The target was UDP-3-O-[3-hydroxymyristoyl] glucosamine N-acyltransferase from Enterobacterales.

Target sequence: MPSIRLADLAQQLDAELHGDGDIVITGVASMQSAQTGHITFMVNPKYREHLGLCQASAVVMTQDDLPFAKSAALVVKNPT

Starting nanobody, numbered sequentially like the target: EVQLVESGGGLVQAGGSLRLSCVASGINVRTSMLAWYRQPPGNERDWVATILLEMIDYADSVKGRFTVSRDNAKNTLYLQMNSLEPEDTATYYCWDVLVNIWGQGTLVTVSS

This is the structural model for those sequences.
């Protein structure tokens, strides 16, 4: 069974966990298609408003994106 | 410093196959969140596939034809493209989601 707890995933990726670390991630998906159990990612800050419509259990984002999060998040270094 | 370098593009006839490579330095492909995107001529970049650990997702348009894999010893991400169609013509990019670094791209042209 392919699954990983969000806290364990954060450790493997060296990312900062925000939210419930017991969430189980079973797959990766785009923001538009993600459902419960999926982790997704945000390409561009202009998509911050789409976070409210996203069904993903977690989102990979930057520190600057974090105030807009509506789900658990894995925070990585800001892209420059 | 992180670098991603794509290669393997070229001219291929419809129905053919190509394997693209993305050689990484400064990151570990095993523990990175990596994606393939493509930009058809005159269009925006389109998502192709994402890999994170053992989890992989593909765009509907490439499912069954494209396969993502990694060679951890060579620190390289691959995109195997089979049954190519003219609509697959694009510059293909690899992208490291966690550090937000893009490669320079490799051009694939599929002739009818």
């Amino acid at each position: 069974m392919p699954s990983i707890r969000l806290a364990d995933l954060a450790q493997q990726l060296d990312a900062e966990l925000h939210g419930d670390g017991d969430i189980v991630i079973t797959g990766v998906a785009s923001m538009q298609s993600a459902q419960t159990g999926h982790i997704t990612f945000m390409v561009n800050p202009k998509y911050r408003e789409h976070l409210g419509l996203c069904q993903a259990s977690a989102v990979v984002m930057t520190q600057d994106d974090l105030p807009f999060a509506k789900s658990a998040a894995l925070v990585v270094k800001n892209p420059t | 410093e992180v670098q991603l370098v794509e290669s393997g593009g070229g001219l291929v006839q419809a129905g053919g196959s190509l394997r693209l490579s993305c050689v990484a330095s400064g990151i570990n492909v095993r523990t990175s969140m990596l994606a393939w995107y493509r930009q058809p001529p005159g269009n925006e970049r389109d998502w192709v596939a994402t890999i994170l650990l053992e989890m992989i997702d593909y765009a509907d348009s490439v499912k069954g034809r494209f396969t993502v894999s990694r060679d951890n010893a060579k620190n390289t991400l691959y995109l195997q493209m089979n049954s190519l169609e003219p609509e697959d013509t694009a510059t293909y990019y690899c992208w490291d989601v966690l550090v937000n670094i893009w490669g320079q791209g490799t051009l694939v042209t599929v002739s009818s």

All structures and binding effects described here came from computation rather than experiment.

## Round 1: N28T and M55F

The binder's N28 (CDR1) had no steady contact, while M55 (CDR2) lay along target residues I25 to V28. With both replaced, predicted affinity was essentially unchanged, and the starting design remained the current lead. F55 reached further, to target P2, S3 and I4, but contacts lost in CDR3 may have offset this.

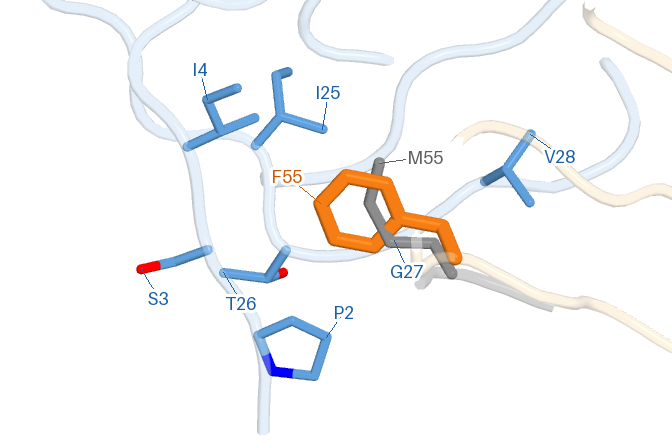
M55F beside target P2 to I4 and I25 to V28, with the old side chain gray, the new one orange and the target's residues blue. In every panel, a dashed line is a polar contact in that particular model; the discussion ignores those that don't recur across predictions.

## Round 2: M33W

In CDR1, M33 rested against target F41 and V60. Tryptophan tied with it in silico and was not retained. The larger ring added target V28, I39 and T40, but the binder's L52 lost target L9 and L13, suggesting that bulk merely traded contacts.

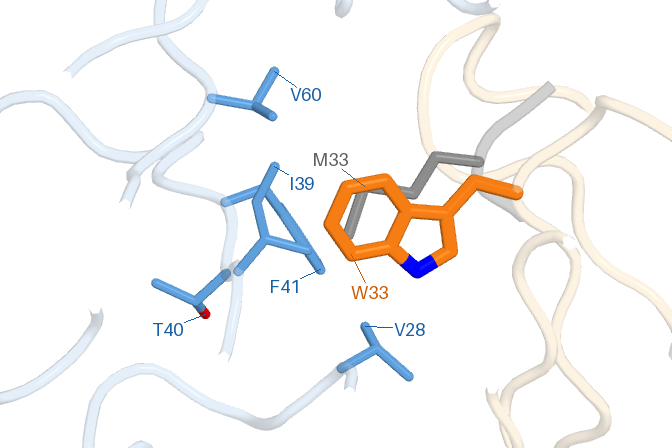
M33W with target V28, I39, T40, F41 and V60.

## Round 3: V97P and N100G

These CDR3 replacements removed V97, which touched target F41, and N100, which touched target P79. Predicted affinity fell. P97 still met F41, but G100 made no steady contact. Either that loss or altered backbone flexibility could have been responsible.

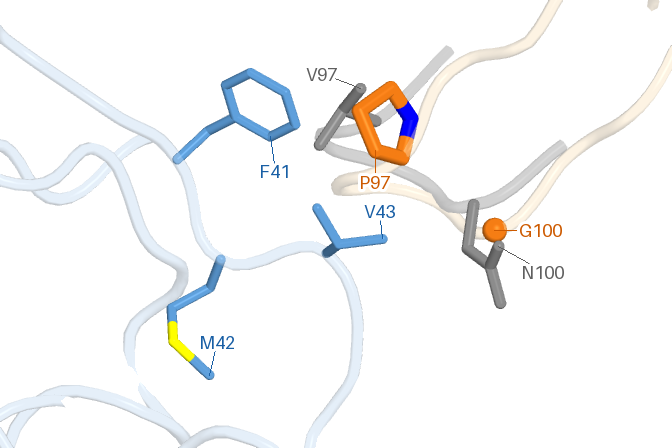
V97P and N100G near target F41, M42 and V43, with the old binder laid onto the new pose.

## Round 4: D57E

D57, in CDR2, sat against target V28 and A29. Lengthening it left the prediction level, so the current lead stood. E57 kept only V28, and new framework contacts with target S30 and V43 brought no evident benefit.

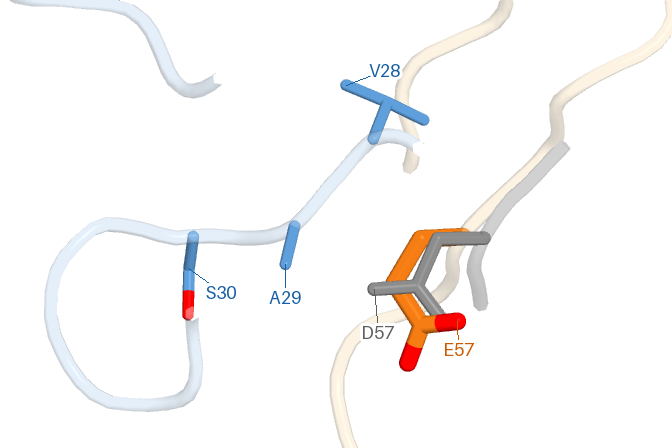
D57E beside target V28, A29 and S30.

## Round 5: M33L and L53K

M33 had contacted target F41 and V60, and L53 (CDR2) the target's helical L9. The variant underperformed in silico. L33 no longer reached V60, and K53 left L9 to hydrogen-bond with target Q12. The bond apparently did not repay the lost hydrophobic packing.

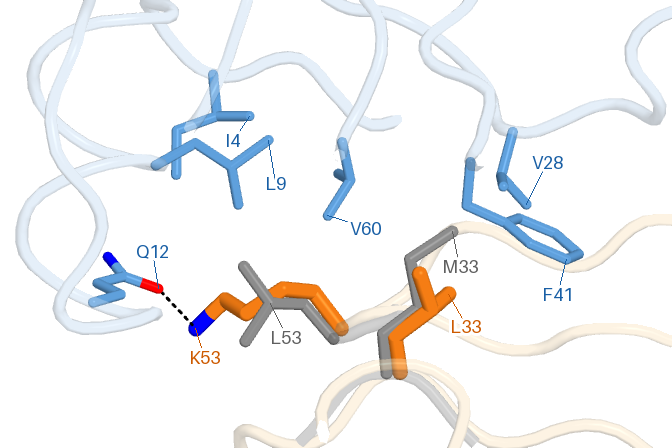
L53K and M33L with target L9, Q12, F41 and V60.

## Round 6: L53R and N100S

The binder's L53 and N100 touched target L9 and P79, respectively. Replacing them made little difference to predicted affinity, and neither change was kept. R53 met target I4 and hydrogen-bonded to Q12, while S100 only grazed target T80. Gains and losses may have cancelled.

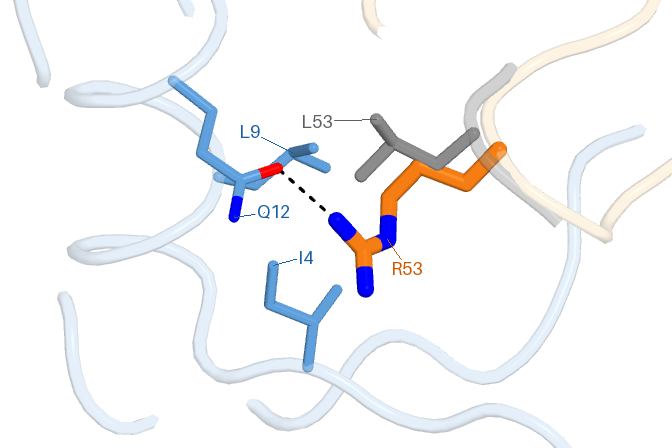
L53R near target I4, L9 and Q12.

## Round 7: T31W and L52D

T31 (CDR1) brushed target Q12 and L13, and L52 (CDR2) nestled against L9 and L13. The variant came out far behind in the prediction. No reliable pose emerged. Placing a carboxylate among leucines was plausibly costly, although the tryptophan could also have crowded the helix.

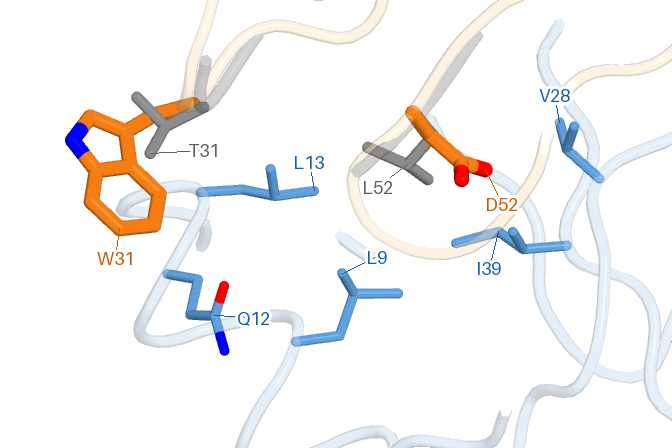
L52D and T31W near target L9, Q12 and L13, laid onto the earlier design's pose.

## Round 8: L53Y

Tyrosine alone replaced L53, which had leaned on target L9. Predicted affinity fell sharply. The complex could not be modelled with confidence, so a poor fit of the rigid ring against the helix remained conjecture.

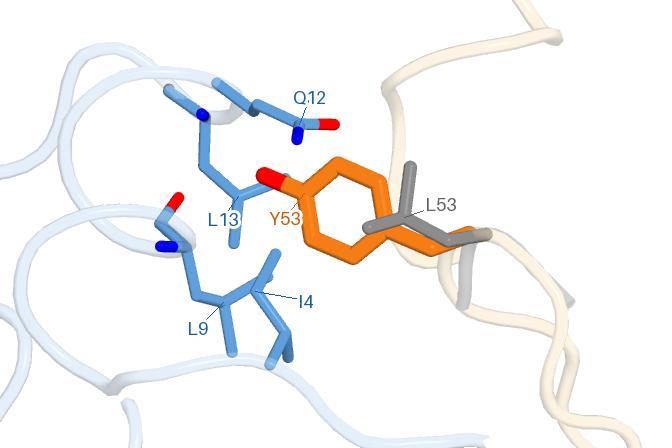
L53Y near target I4, L9, Q12 and L13, laid onto the earlier design's pose.

## Round 9: I56D and L98V

I56 (CDR2) made only glancing contact with target V28, whereas L98 (CDR3) packed against target L13 and V76. The pair outperformed the starting design in silico and became the current lead. Both new residues kept those contacts, but the binder's framework W47 gained target S30 and F41, and its L53 moved from target L9 to Q12. The binder may have settled more favorably, though neither replacement could be credited separately.

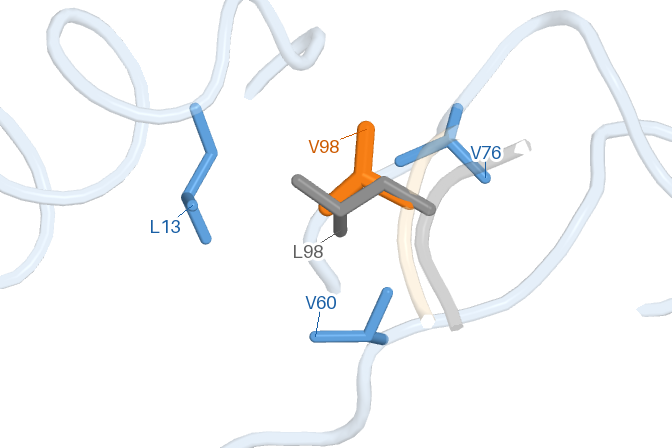
L98V with target L13, V60 and V76.

## Round 10: L53Y and N100D

In the current lead, L53 touched target Q12, and N100 touched target P79. Their replacement lowered predicted affinity. Y53 contacted L9 and hydrogen-bonded to Q12, and D100 retained P79, but the binder's W47 lost target F41. Tyrosine could evidently be accommodated here, though perhaps at the expense of packing elsewhere.

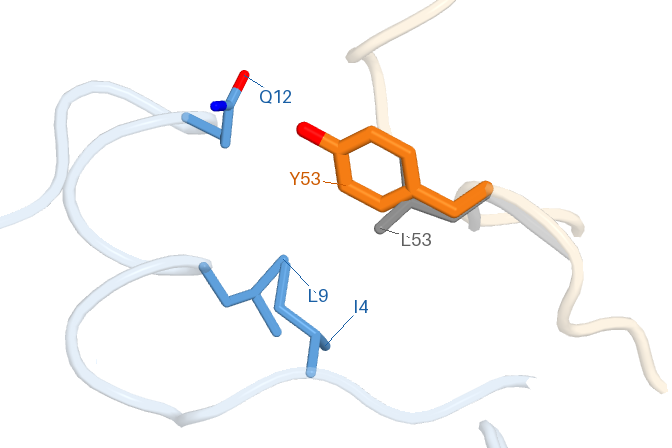
L53Y beside target I4, L9 and Q12.

## Round 11: M55I

The binder's M55 now lay against target P2, I25, T26 and G27. Isoleucine came out ahead in the prediction and was carried forward. It preserved those contacts and added V28, while the binder's M33 gained target L13. A branched, less flexible side chain probably fitted this largely nonpolar patch more snugly.

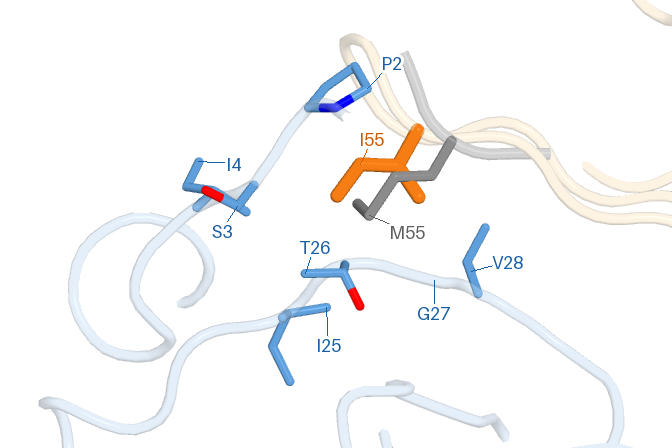
M55I with target P2 to I4 and I25 to V28.

## Round 12: T50S and V97S

T50 (CDR2) contacted target V28 and F41, and V97 contacted F41 and V60. With serine at both, predicted affinity dropped steeply. Neither serine touched F41, and S97 only skimmed target V60 and V76. Stripping nonpolar cover from that aromatic ring was a likely cause, although a salt bridge between binder E44 and target K46 also disappeared.

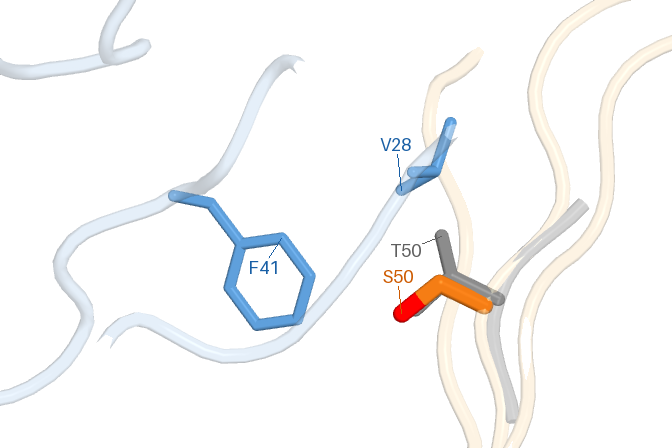
T50S beside target V28 and F41.

## Round 13: L53I and E54S

In CDR2, L53 touched target Q12 and E54 touched target P2. This variant fell behind the current lead in the prediction. I53 kept Q12, but S54 scarcely reached P2, so the shorter side chain may have contributed to the decline.

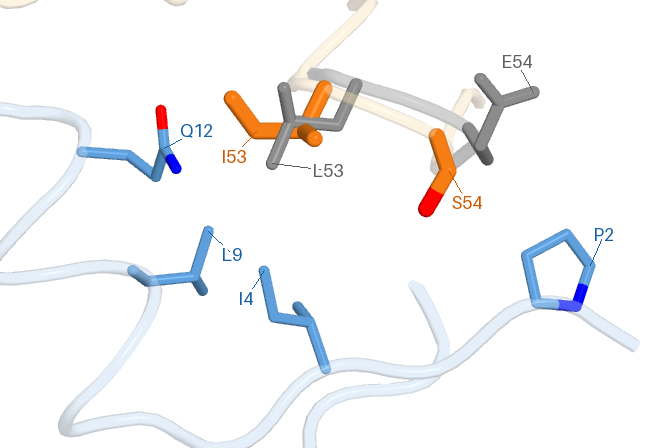
L53I and E54S with target P2, I4, L9 and Q12.

## Round 14: E54I and D57V

E54 rested on target P2, while D57 touched target V28 and hydrogen-bonded to its backbone. The double replacement underperformed badly in silico. No dependable pose was found. Valine's side chain could not have made that hydrogen bond, but removing either acidic group might have mattered.

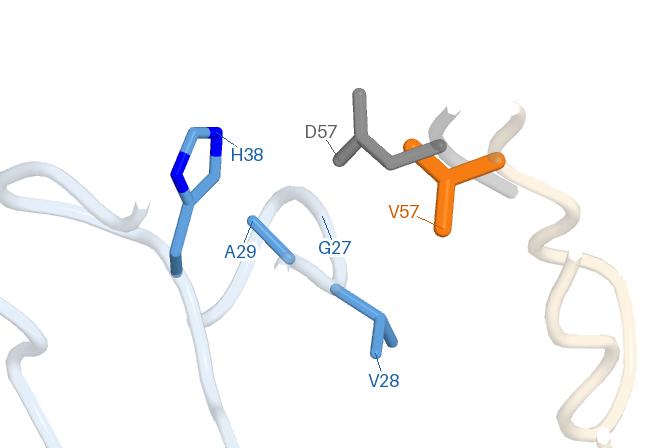
D57V near target G27, V28, A29 and H38.

## Round 15: T50S and D57E

T50 lay against target V28 and F41, and D57 was bonded to the V28 backbone. Predicted affinity rose, making this variant the current lead. S50 now hydrogen-bonded to that backbone while keeping both packing contacts, and E57 reached target A29 and hydrogen-bonded to H38.

D57E alone had been neutral in the starting design, and T50S had fared poorly alongside V97S. The benefit therefore seemed to depend on context, with serine taking over the backbone bond as the longer acid engaged the histidine.

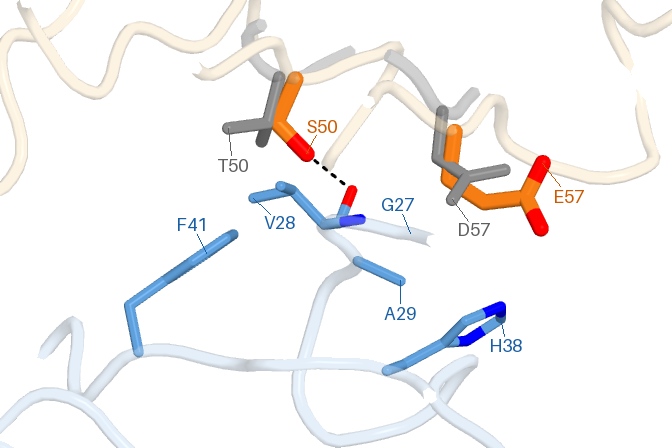
D57E and T50S with target V28, A29, H38 and F41.

## Round 16: I55F

The binder's I55 spanned target P2, I4 and I25 to V28. Phenylalanine underperformed it in silico. The ring gained S3 but lost V28, and the binder's M33 slipped off target L13 and F41. As in round 1, its extra reach appeared to cost packing elsewhere.

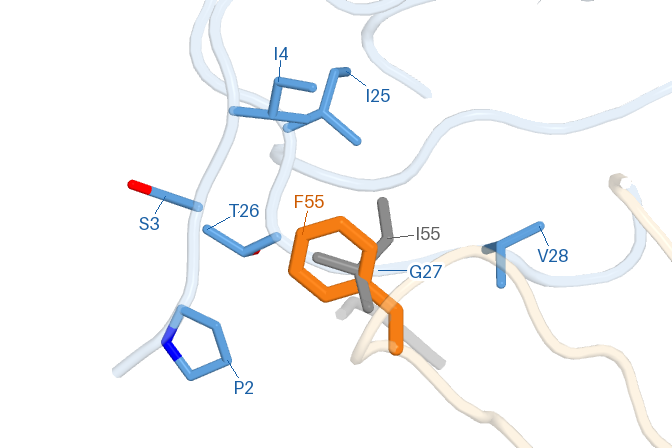
I55F with target P2 to I4 and I25 to V28.

## Round 17: S50D and E57L

S50 and E57 supplied the hydrogen bonds to the target's V28 backbone and H38. Replacing both sent predicted affinity far lower. The pose was too uncertain to interpret, but leucine could not have bonded to H38, and aspartate would have put a charge beside nonpolar V28 and F41.

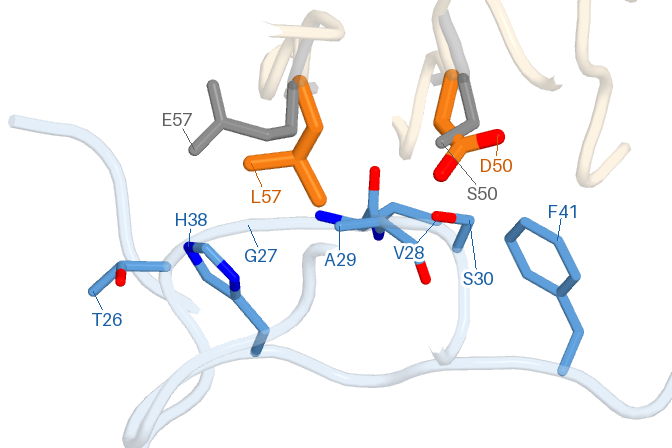
E57L and S50D near target V28, H38 and F41, laid onto the earlier design's pose.

## Round 18: S50W and L52I

S50 sat against target V28 and F41, bonded to the V28 backbone, and L52 packed against target L9 and L13. The variant came out far behind in the prediction. It had no credible pose. Tryptophan was probably too large for the serine's site, though isoleucine's effect could not be separated.

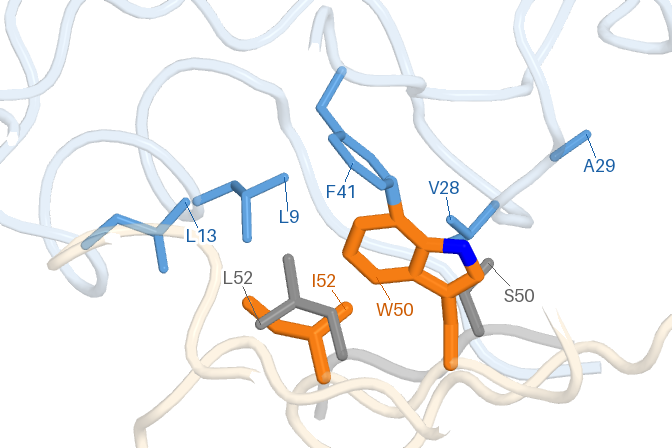
L52I and S50W near target L9, L13, V28 and F41.

## What the predictions favored

The best design was that of round 15, carrying T50S, M55I, I56D, D57E and L98V. It far outperformed the starting nanobody in silico, with a confidently modelled interface.

Final sequence: EVQLVESGGGLVQAGGSLRLSCVASGINVRTSMLAWYRQPPGNERDWVASILLEIDEYADSVKGRFTVSRDNAKNTLYLQMNSLEPEDTATYYCWDVVVNIWGQGTLVTVSS

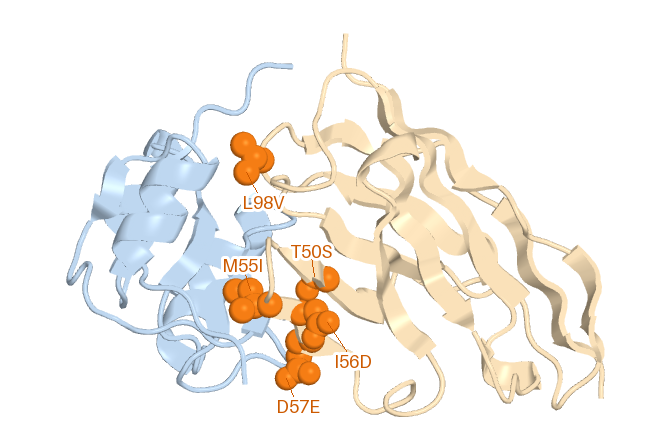
The whole final complex, with the target pale blue, the binder pale orange and side chains differing from the start as orange spheres.

The predictions favored nonpolar cover for the target's F41, V60, L13 and V76, supplied by the binder's M33, W95, V97 and V98, together with leucine at binder position 52 against the target's L9 and L13. At binder position 55, isoleucine suited the patch around target I25 to V28 better than methionine or phenylalanine. The preferred polar arrangement paired a small hydroxyl at binder position 50, bonded to the target's V28 backbone, with glutamate at 57, bonded to target H38.

Larger aromatics at binder positions 33, 53 and 55 brought no predicted gain, and neither did hydrogen bonds from position 53 to target Q12. The predictions also argued against charge at binder position 50 or 52, bulk at 31 or 50, serine or proline at 97, loss of glutamate at 54 and a nonpolar residue at 57, although each of these was tested only alongside another replacement.